Substitutions in a minibinder against D,D-heptose 1,7-bisphosphate phosphatase

The target is D,D-heptose 1,7-bisphosphate phosphatase.

Target sequence: MNLAVFLDRDGVITRDPPHFAHRIDQLEIIPNSAEAIRILNENGFKVVVVSNQSGVARGYYLERDIGVFNQAMEKELKNKGAFIDAIYYCPHHPEGKIEKYRIDCDCRKPKPGMFKRAEKDLNLDLKQSFMVGDKLTDVGAGYNAGCKPILVLTGHGKDEFKKVDKMSIKPNYVSKDLYDSIKIITNRGDY

Starting binder sequence: MDKSIFEKSEDIKLFKKDDDYGVVRFNKDGIASQIRVKKEEVEELKKFLEELGKKNGVPVYIDLD

The predicted pose of the binder on its target:
């Protein structure tokens, strides 16, 4: 079985602009996130992106726009020697404007559907895997999937951290950013 | 790769981008996925997907050029 590091996209790998990142001109890699992913690649982890993309259900952009943005992100990561093993997204929202996507699904975080799909697709040991996110919904999704949740303080993470004491489900770890989380994930402090 | 993961897909595309390979699939449950494919697995996966498309009527697109 393989070990994975599940990553939210926005606020973890890429900056999270106010109105849903979907255009290439909105793409900005968070400092050192590419280097963090390269280290994970070199240590044999499957790097798996799991993102809620409710902008599709809300009518703000199309599923193909997600593909275009993700390809541009992957190109920027490749320029730094990093790669992503798999990408999953959920285009649904129960209150979505677009009928096809107005679904209360099992894949939208904090539900674990994308993680369970990746488990089968990549033969993963979820119990020994990590979820890195900037929101408590990411922490909840990792917990619900049986992974080890890490909250990062990039993106929404600082505001979300203020709420941690009120939550029944807490992150196993809190890190400044994705790069800082590497020492936890690899059990090494020398990065 | 466990090729059984493609049996419930609505659309499948095997592609090359620069020197990298991937497969995109859309499932009936609405989850879209892209999985990186190792170069040495590409030919075996291509043959499997072409057979799957013929047998099950699933649209399969091969774009390796």
């Amino acid at each position: 079985m393989n070990l994975a590091v599940f990553l939210d996209r926005d606020g973890v790998i890429t900056r999270d602009p106010p109105h849903f990142a979907h255009r290439i001109d909105q793409l900005e890699i968070i400092p050192n996130s590419a280097e963090a992913i390269r280290i994970l690649n070199e240590n044999g982890f499957k790097v798996v992106v799991v993102s809620n993309q409710s902008g599709v259900a809300r009518g703000y952009y199309l599923e193909r726009d997600i593909g275009v943005f993700n390809q541009a992100m992957e190109k920027e990561l490749k320029n730094k020697g990093a790669f992503i093993d798999a990408i999953y997204y959920c285009p649904h929202h129960p209150e979505g404007k677009i009928e096809k996507y107005r679904i209360d699904c099992d894949c939208r975080k904090p539900k674990p559907g994308m993680f369970k799909r990746a488990e089968k697709d990549l033969n993963l040991d979820l119990k020994q895997s990590f979820m890195v996110g900037d929101k408590l919904t990411d922490v909840g999704a990792g917990y619900n999937a049986g992974c080890k949740p890490i909250l990062v303080l990039t993106g929404h993470g600082k505001d979300e951290f203020k709420k941690v004491d009120k939550m029944s489900i807490k992150p196993n770890y809190v890190s400044k950013d994705l790069y800082d989380s590497i020492k936890i994930i690899t059990n090494r402090g020398d990065y | 790769m466990d090729k059984s993961i493609f049996e419930k897909s609505e659309d499948i595309k095997l592609f090359k981008k620069d020197d990298d390979y991937g497969v995109v699939r859309f499932n009936k449950d609405g989850i879209a996925s892209q999985i990186r494919v190792k170069k040495e697995e590409v030919e075996e996966l291509k043959k499997f997907l072409e057979e799957l498309g013929k047998k099950n009527g699933v649209p399969v697109y091969i774009d390796l050029d």

All structures described here, and all gains, losses and neutral effects, are computed rather than measured.

Design 1. R36->E alters the binder's third strand, where R36 rests against target F83 and D85 and forms a backbone hydrogen bond with D85. The design scores far below the parent sequence (the best so far, here the starting binder). E36 keeps the hydrogen bond but loses the packing and lies near target E74, whose like charge probably adds to the penalty. Binder R25 also loses its salt bridge to target D121, and new bridges from binder K17 and D18 to target E74 and K78 do not compensate.

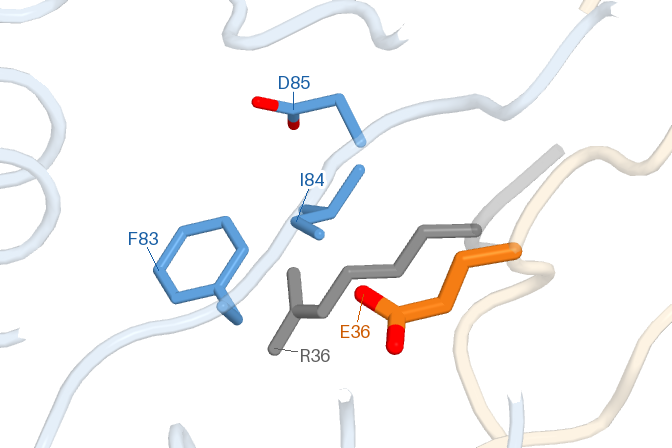
R36->E beside target F83, I84 and D85, with the old side chain in gray, the new one in orange and target residues in blue. Here and below, any dashes link polar atoms that lie close in one sampled model; some don't hold up in repeat predictions, and the text doesn't count them.

Design 2. I35->R replaces the preceding residue of that strand, which lies against target D121. The predicted effect is strongly negative. No reliable binding arrangement emerges, so the new contacts are unknown. Although arginine could in principle pair with D121, the site may need a compact hydrophobic side chain.

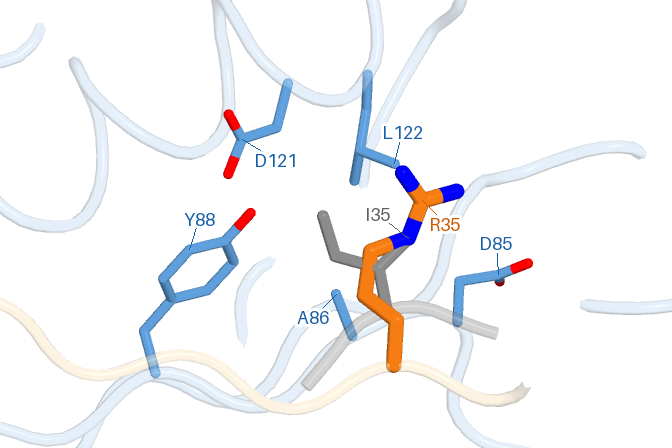
I35->R with target D85, A86, Y88, D121 and L122.

Design 3. D11->E/A32->G changes a loop residue with no persistent target contact and a third-strand residue that touches target Y89. This design is expected to be a stronger binder and becomes the parent sequence. E11 likewise makes no lasting contact, while G32 forms a backbone hydrogen bond with Y89. Binder I31 gains packing against target Y88 and R117, and binder I5 loses touch with target K120. Removing the methyl group may let the backbones approach more closely, but neither substitution is tested alone.

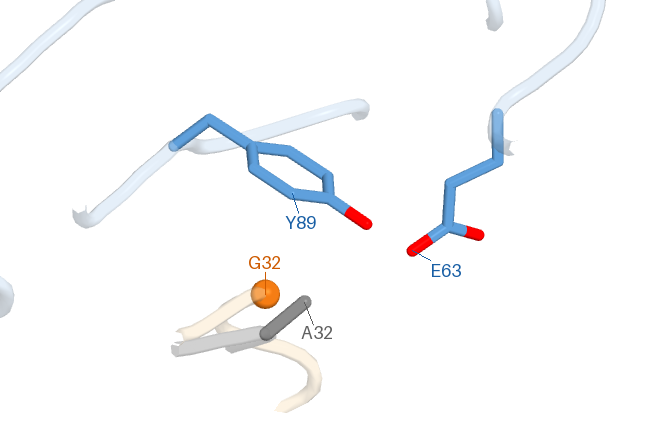
A32->G with target E63 and Y89.

Design 4. R36->K exchanges one basic residue for another at the position that meets target F83 and D85. The substitution is predicted to destabilize the complex greatly. Yet K36 retains the packing and the backbone hydrogen bond, and binder K17 adds a hydrogen bond to target Q71. The contacts do not explain the loss, which suggests that positive charge alone cannot stand in for arginine.

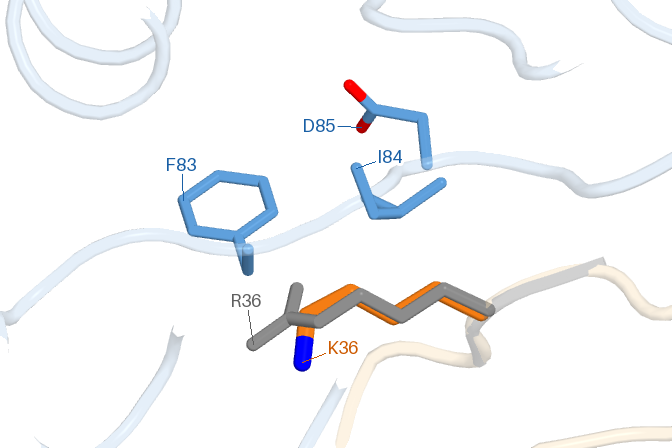
R36->K with target F83, I84 and D85.

Design 5. Q34->F acts on a third-strand glutamine that hydrogen bonds to target E74 and, through its backbone, to target I87. The design scores about level with the parent sequence, which is retained. F34 preserves the backbone bond but gives up the one to E74, and binder K17 no longer touches target Q71. The backbone pairing therefore appears to matter more here than the polar side chain.

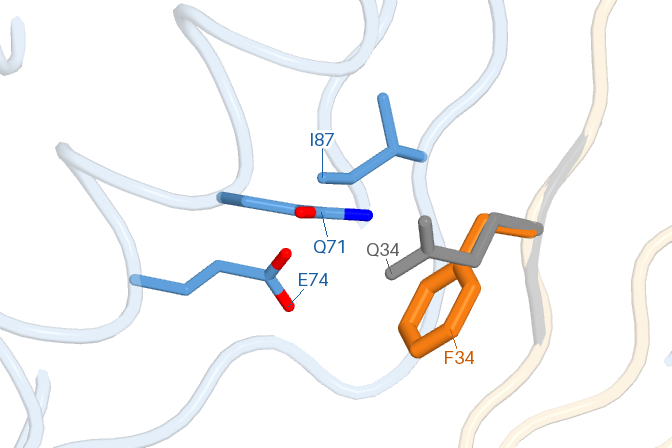
Q34->F with target Q71, E74 and I87.

Design 6. S33->E puts an acidic residue in place of a third-strand serine that sits against target Y88. The result is expected to be a much weaker binder. The model cannot place it on the target with confidence. A plausible reason is that a carboxylate is costly to bury beside the aromatic ring and near target D121, even with target R117 close by.

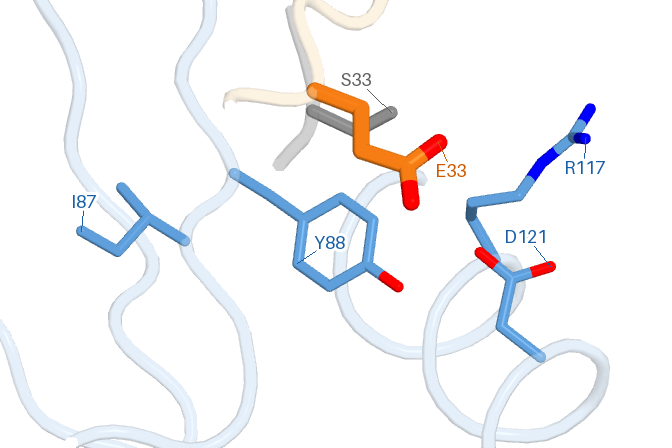
S33->E with target I87, Y88, R117 and D121.

Design 7. I35->V removes one carbon from the binder side chain that contacts target D121. By the score, the design is inferior to the parent sequence. V35 only grazes target D85, A86, Y88, D121 and L122. Valine suits a strand well, so the likely shortcoming is that it is too short to fill this site.

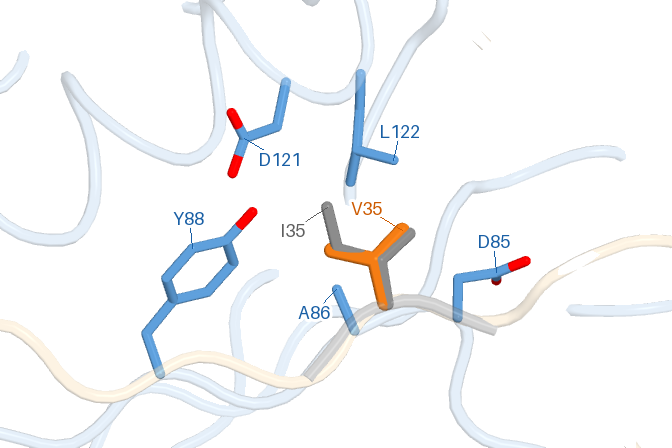
I35->V with target D85, A86, Y88, D121 and L122.

Design 8. R36->S puts a small polar residue where the arginine lies along target F83 and D85 and bonds to the D85 backbone. The predicted effect is large and negative. The complex has no dependable modelled arrangement. Serine presumably cannot cover the surface that arginine does, although the lysine result indicates that length is not the only requirement.

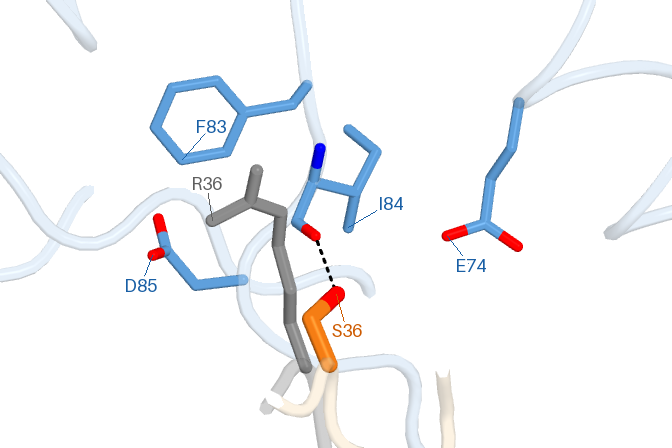
R36->S with target E74, F83, I84 and D85.

Design 9. K8->N changes a binder loop residue that has no stable contact with the target. The substitution is predicted to stabilize the complex and is carried forward. N8 also stays clear of the target, so the contacts offer no explanation. An indirect effect on loop shape or overall charge is possible.

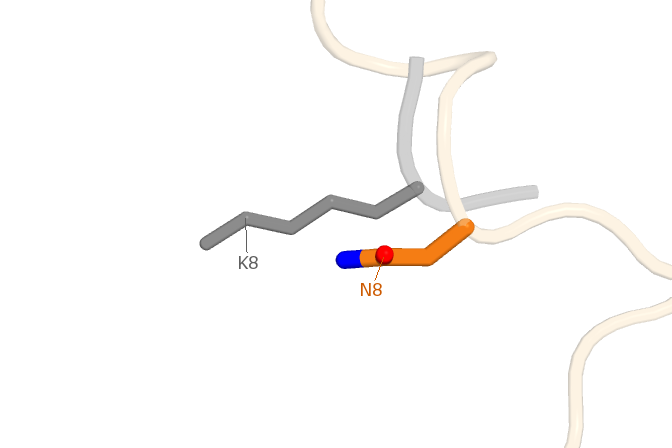
K8->N, with no target residue near enough to be drawn.

Design 10. I5->L swaps isomers in the binder's N-terminal loop, where I5 touches target D121. The design scores below the parent sequence. L5 keeps that contact and also reaches target K120, while binder D20 stops packing against target K78. The different branching may shift the binder's seating, but these contacts give no clear cause.

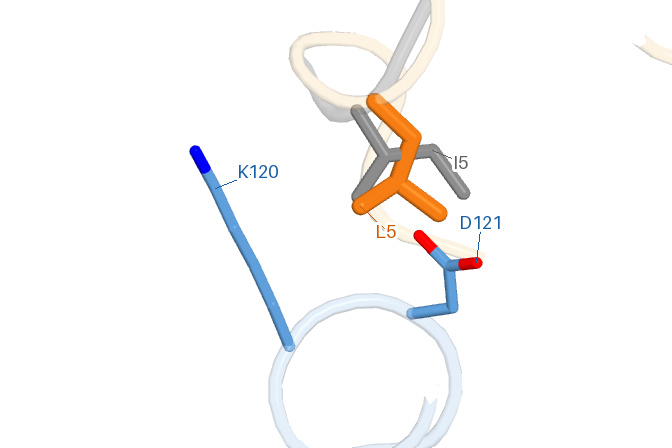
I5->L with target K120 and D121.

Design 11. I35->P introduces proline in the third strand, replacing the isoleucine that leans on target D121. The complex is predicted to be strongly destabilized. P35 only brushes target D85 and A86, and binder N27 loses contact with target R117. Besides lacking isoleucine's reach, proline probably distorts the strand between binder Q34 and R36, both of which pair with the target backbone.

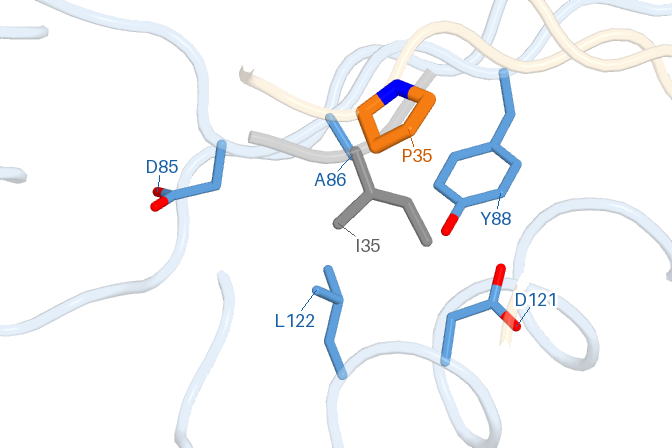
I35->P with target D85, A86, Y88, D121 and L122.

Design 12. R25->A truncates a second-strand arginine that forms a salt bridge with target D121 while lying near the like charge of target R117. The design is expected to be a weaker binder than the parent sequence. A25 makes a backbone hydrogen bond to R117 but no longer engages D121, and binder N27 again loses its packing on R117. In this setting, the lost contacts seem to outweigh any relief from repulsion.

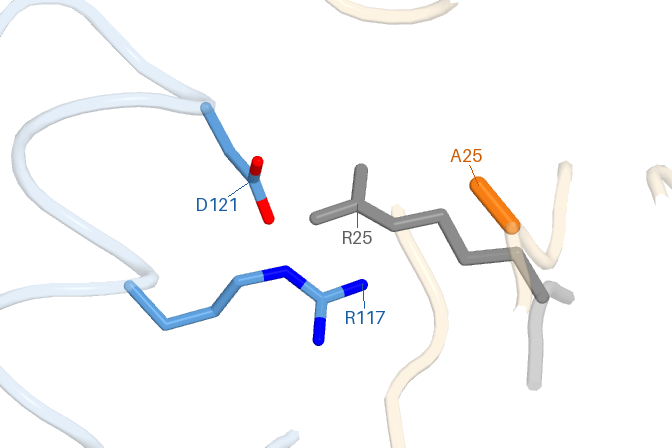
R25->A with target R117 and D121.

Design 13. R25->H/I31->L alters the same arginine, bridged to target D121 and close to target R117, along with a third-strand isoleucine that contacts target Y88, C107 and M114. The predicted effect is roughly neutral, and the parent sequence stands. H25 hydrogen bonds to D121 and makes a backbone hydrogen bond to R117. L31 leaves Y88 and lies against target C90, C107, M114 and R117. Histidine may preserve a polar link that alanine cannot, with leucine covering a similar patch, although opposing effects could also cancel.

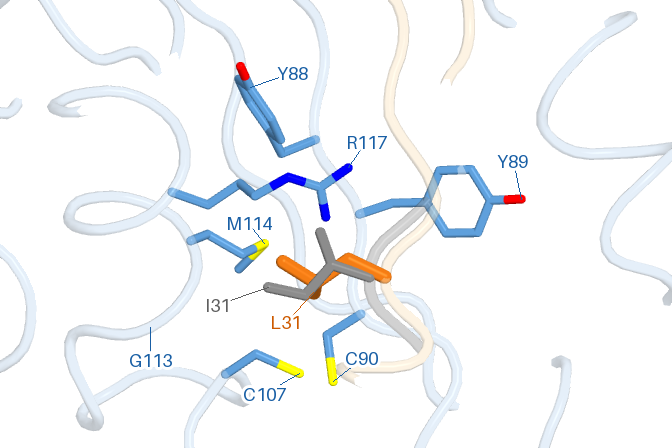
I31->L with target Y88, Y89, C90, C107, G113, M114 and R117.

Design 14. S33->I places a branched hydrophobic residue where the binder's serine meets target Y88. The design is superior by the score and becomes the parent sequence. I33 packs against both Y88 and target R117, probably because a nonpolar, strand-favoring side chain suits the ring and the arginine's aliphatic stem better than serine or glutamate does. Binder D18 gains a salt bridge to target K78 as binder D20 loses its packing there, and binder N27 hydrogen bonds to target E63. Binder K28 takes over from R25 as the like charge near R117, and R25 loses its bridge to target D121, which thus appears dispensable here.

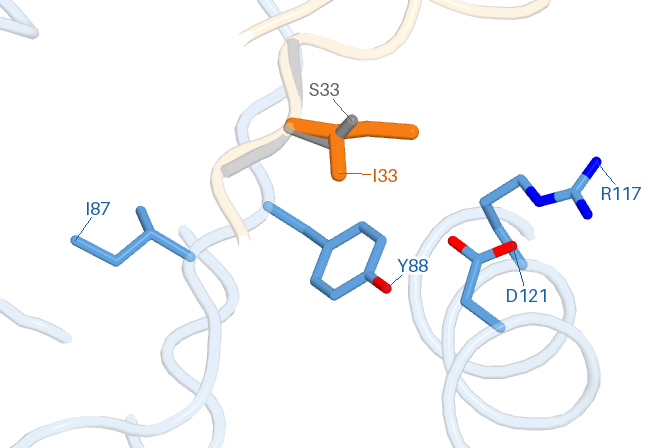
S33->I with target I87, Y88, R117 and D121.

Design 15. R36->I replaces the arginine that packs along target F83 and D85 and hydrogen bonds to the D85 backbone. The predicted effect is negative. I36 touches target E74 instead and loses the backbone bond, while binder D18 loses its bridge to target K78 and binder Q34 its packing on target I87. New contacts from binder Y21, D29 and I35 to target K78, R117 and A86, respectively, do not make up the difference. Isoleucine seems unable to hold this end of the strand as arginine does.

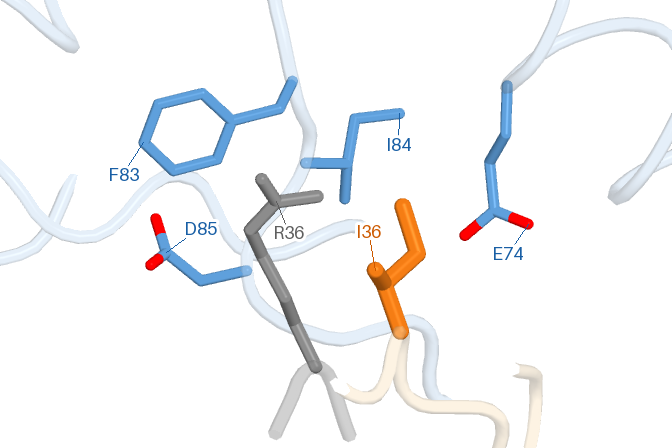
R36->I with target E74, F83, I84 and D85.

Design 14, carrying K8->N/D11->E/A32->G/S33->I, is the best overall. It scores far above the starting binder, and its interface is predicted with confidence.

Final binder sequence: MDKSIFENSEEIKLFKKDDDYGVVRFNKDGIGIQIRVKKEEVEELKKFLEELGKKNGVPVYIDLD

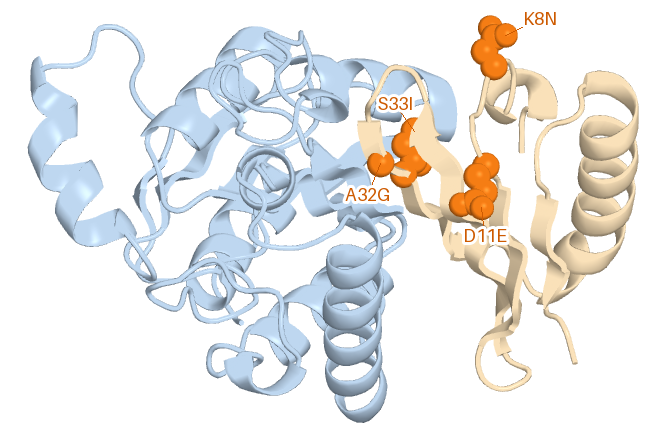
The final complex, with the target in pale blue, the binder in pale orange and the side chains that differ from the start as orange spheres.

Against this target, the predictions favor a binder strand that pairs with the target backbone, through binder G32 to Y89, Q34 to I87 and R36 to D85. The intervening binder positions favor hydrophobic side chains: I31 against target Y88, C107, M114 and R117, I33 against Y88 and R117, and I35 against D121. Arginine is preferred at position 36 over all four alternatives, including lysine. Position 34 accepts glutamine or phenylalanine, whereas support for G32 and tolerance of L31 come only from paired substitutions.

Beyond this strand, the predictions favor isoleucine over leucine at binder position 5, a side chain capable of polar contacts at 25 and, for unclear reasons, asparagine over lysine at 8. The final model also bridges binder D18 and D20 to target K78, although these positions are untested. The changes to avoid most are glutamate at 33, arginine or proline at 35, and glutamate, lysine or serine at 36, with smaller predicted penalties for valine at 35, isoleucine at 36 and alanine at 25.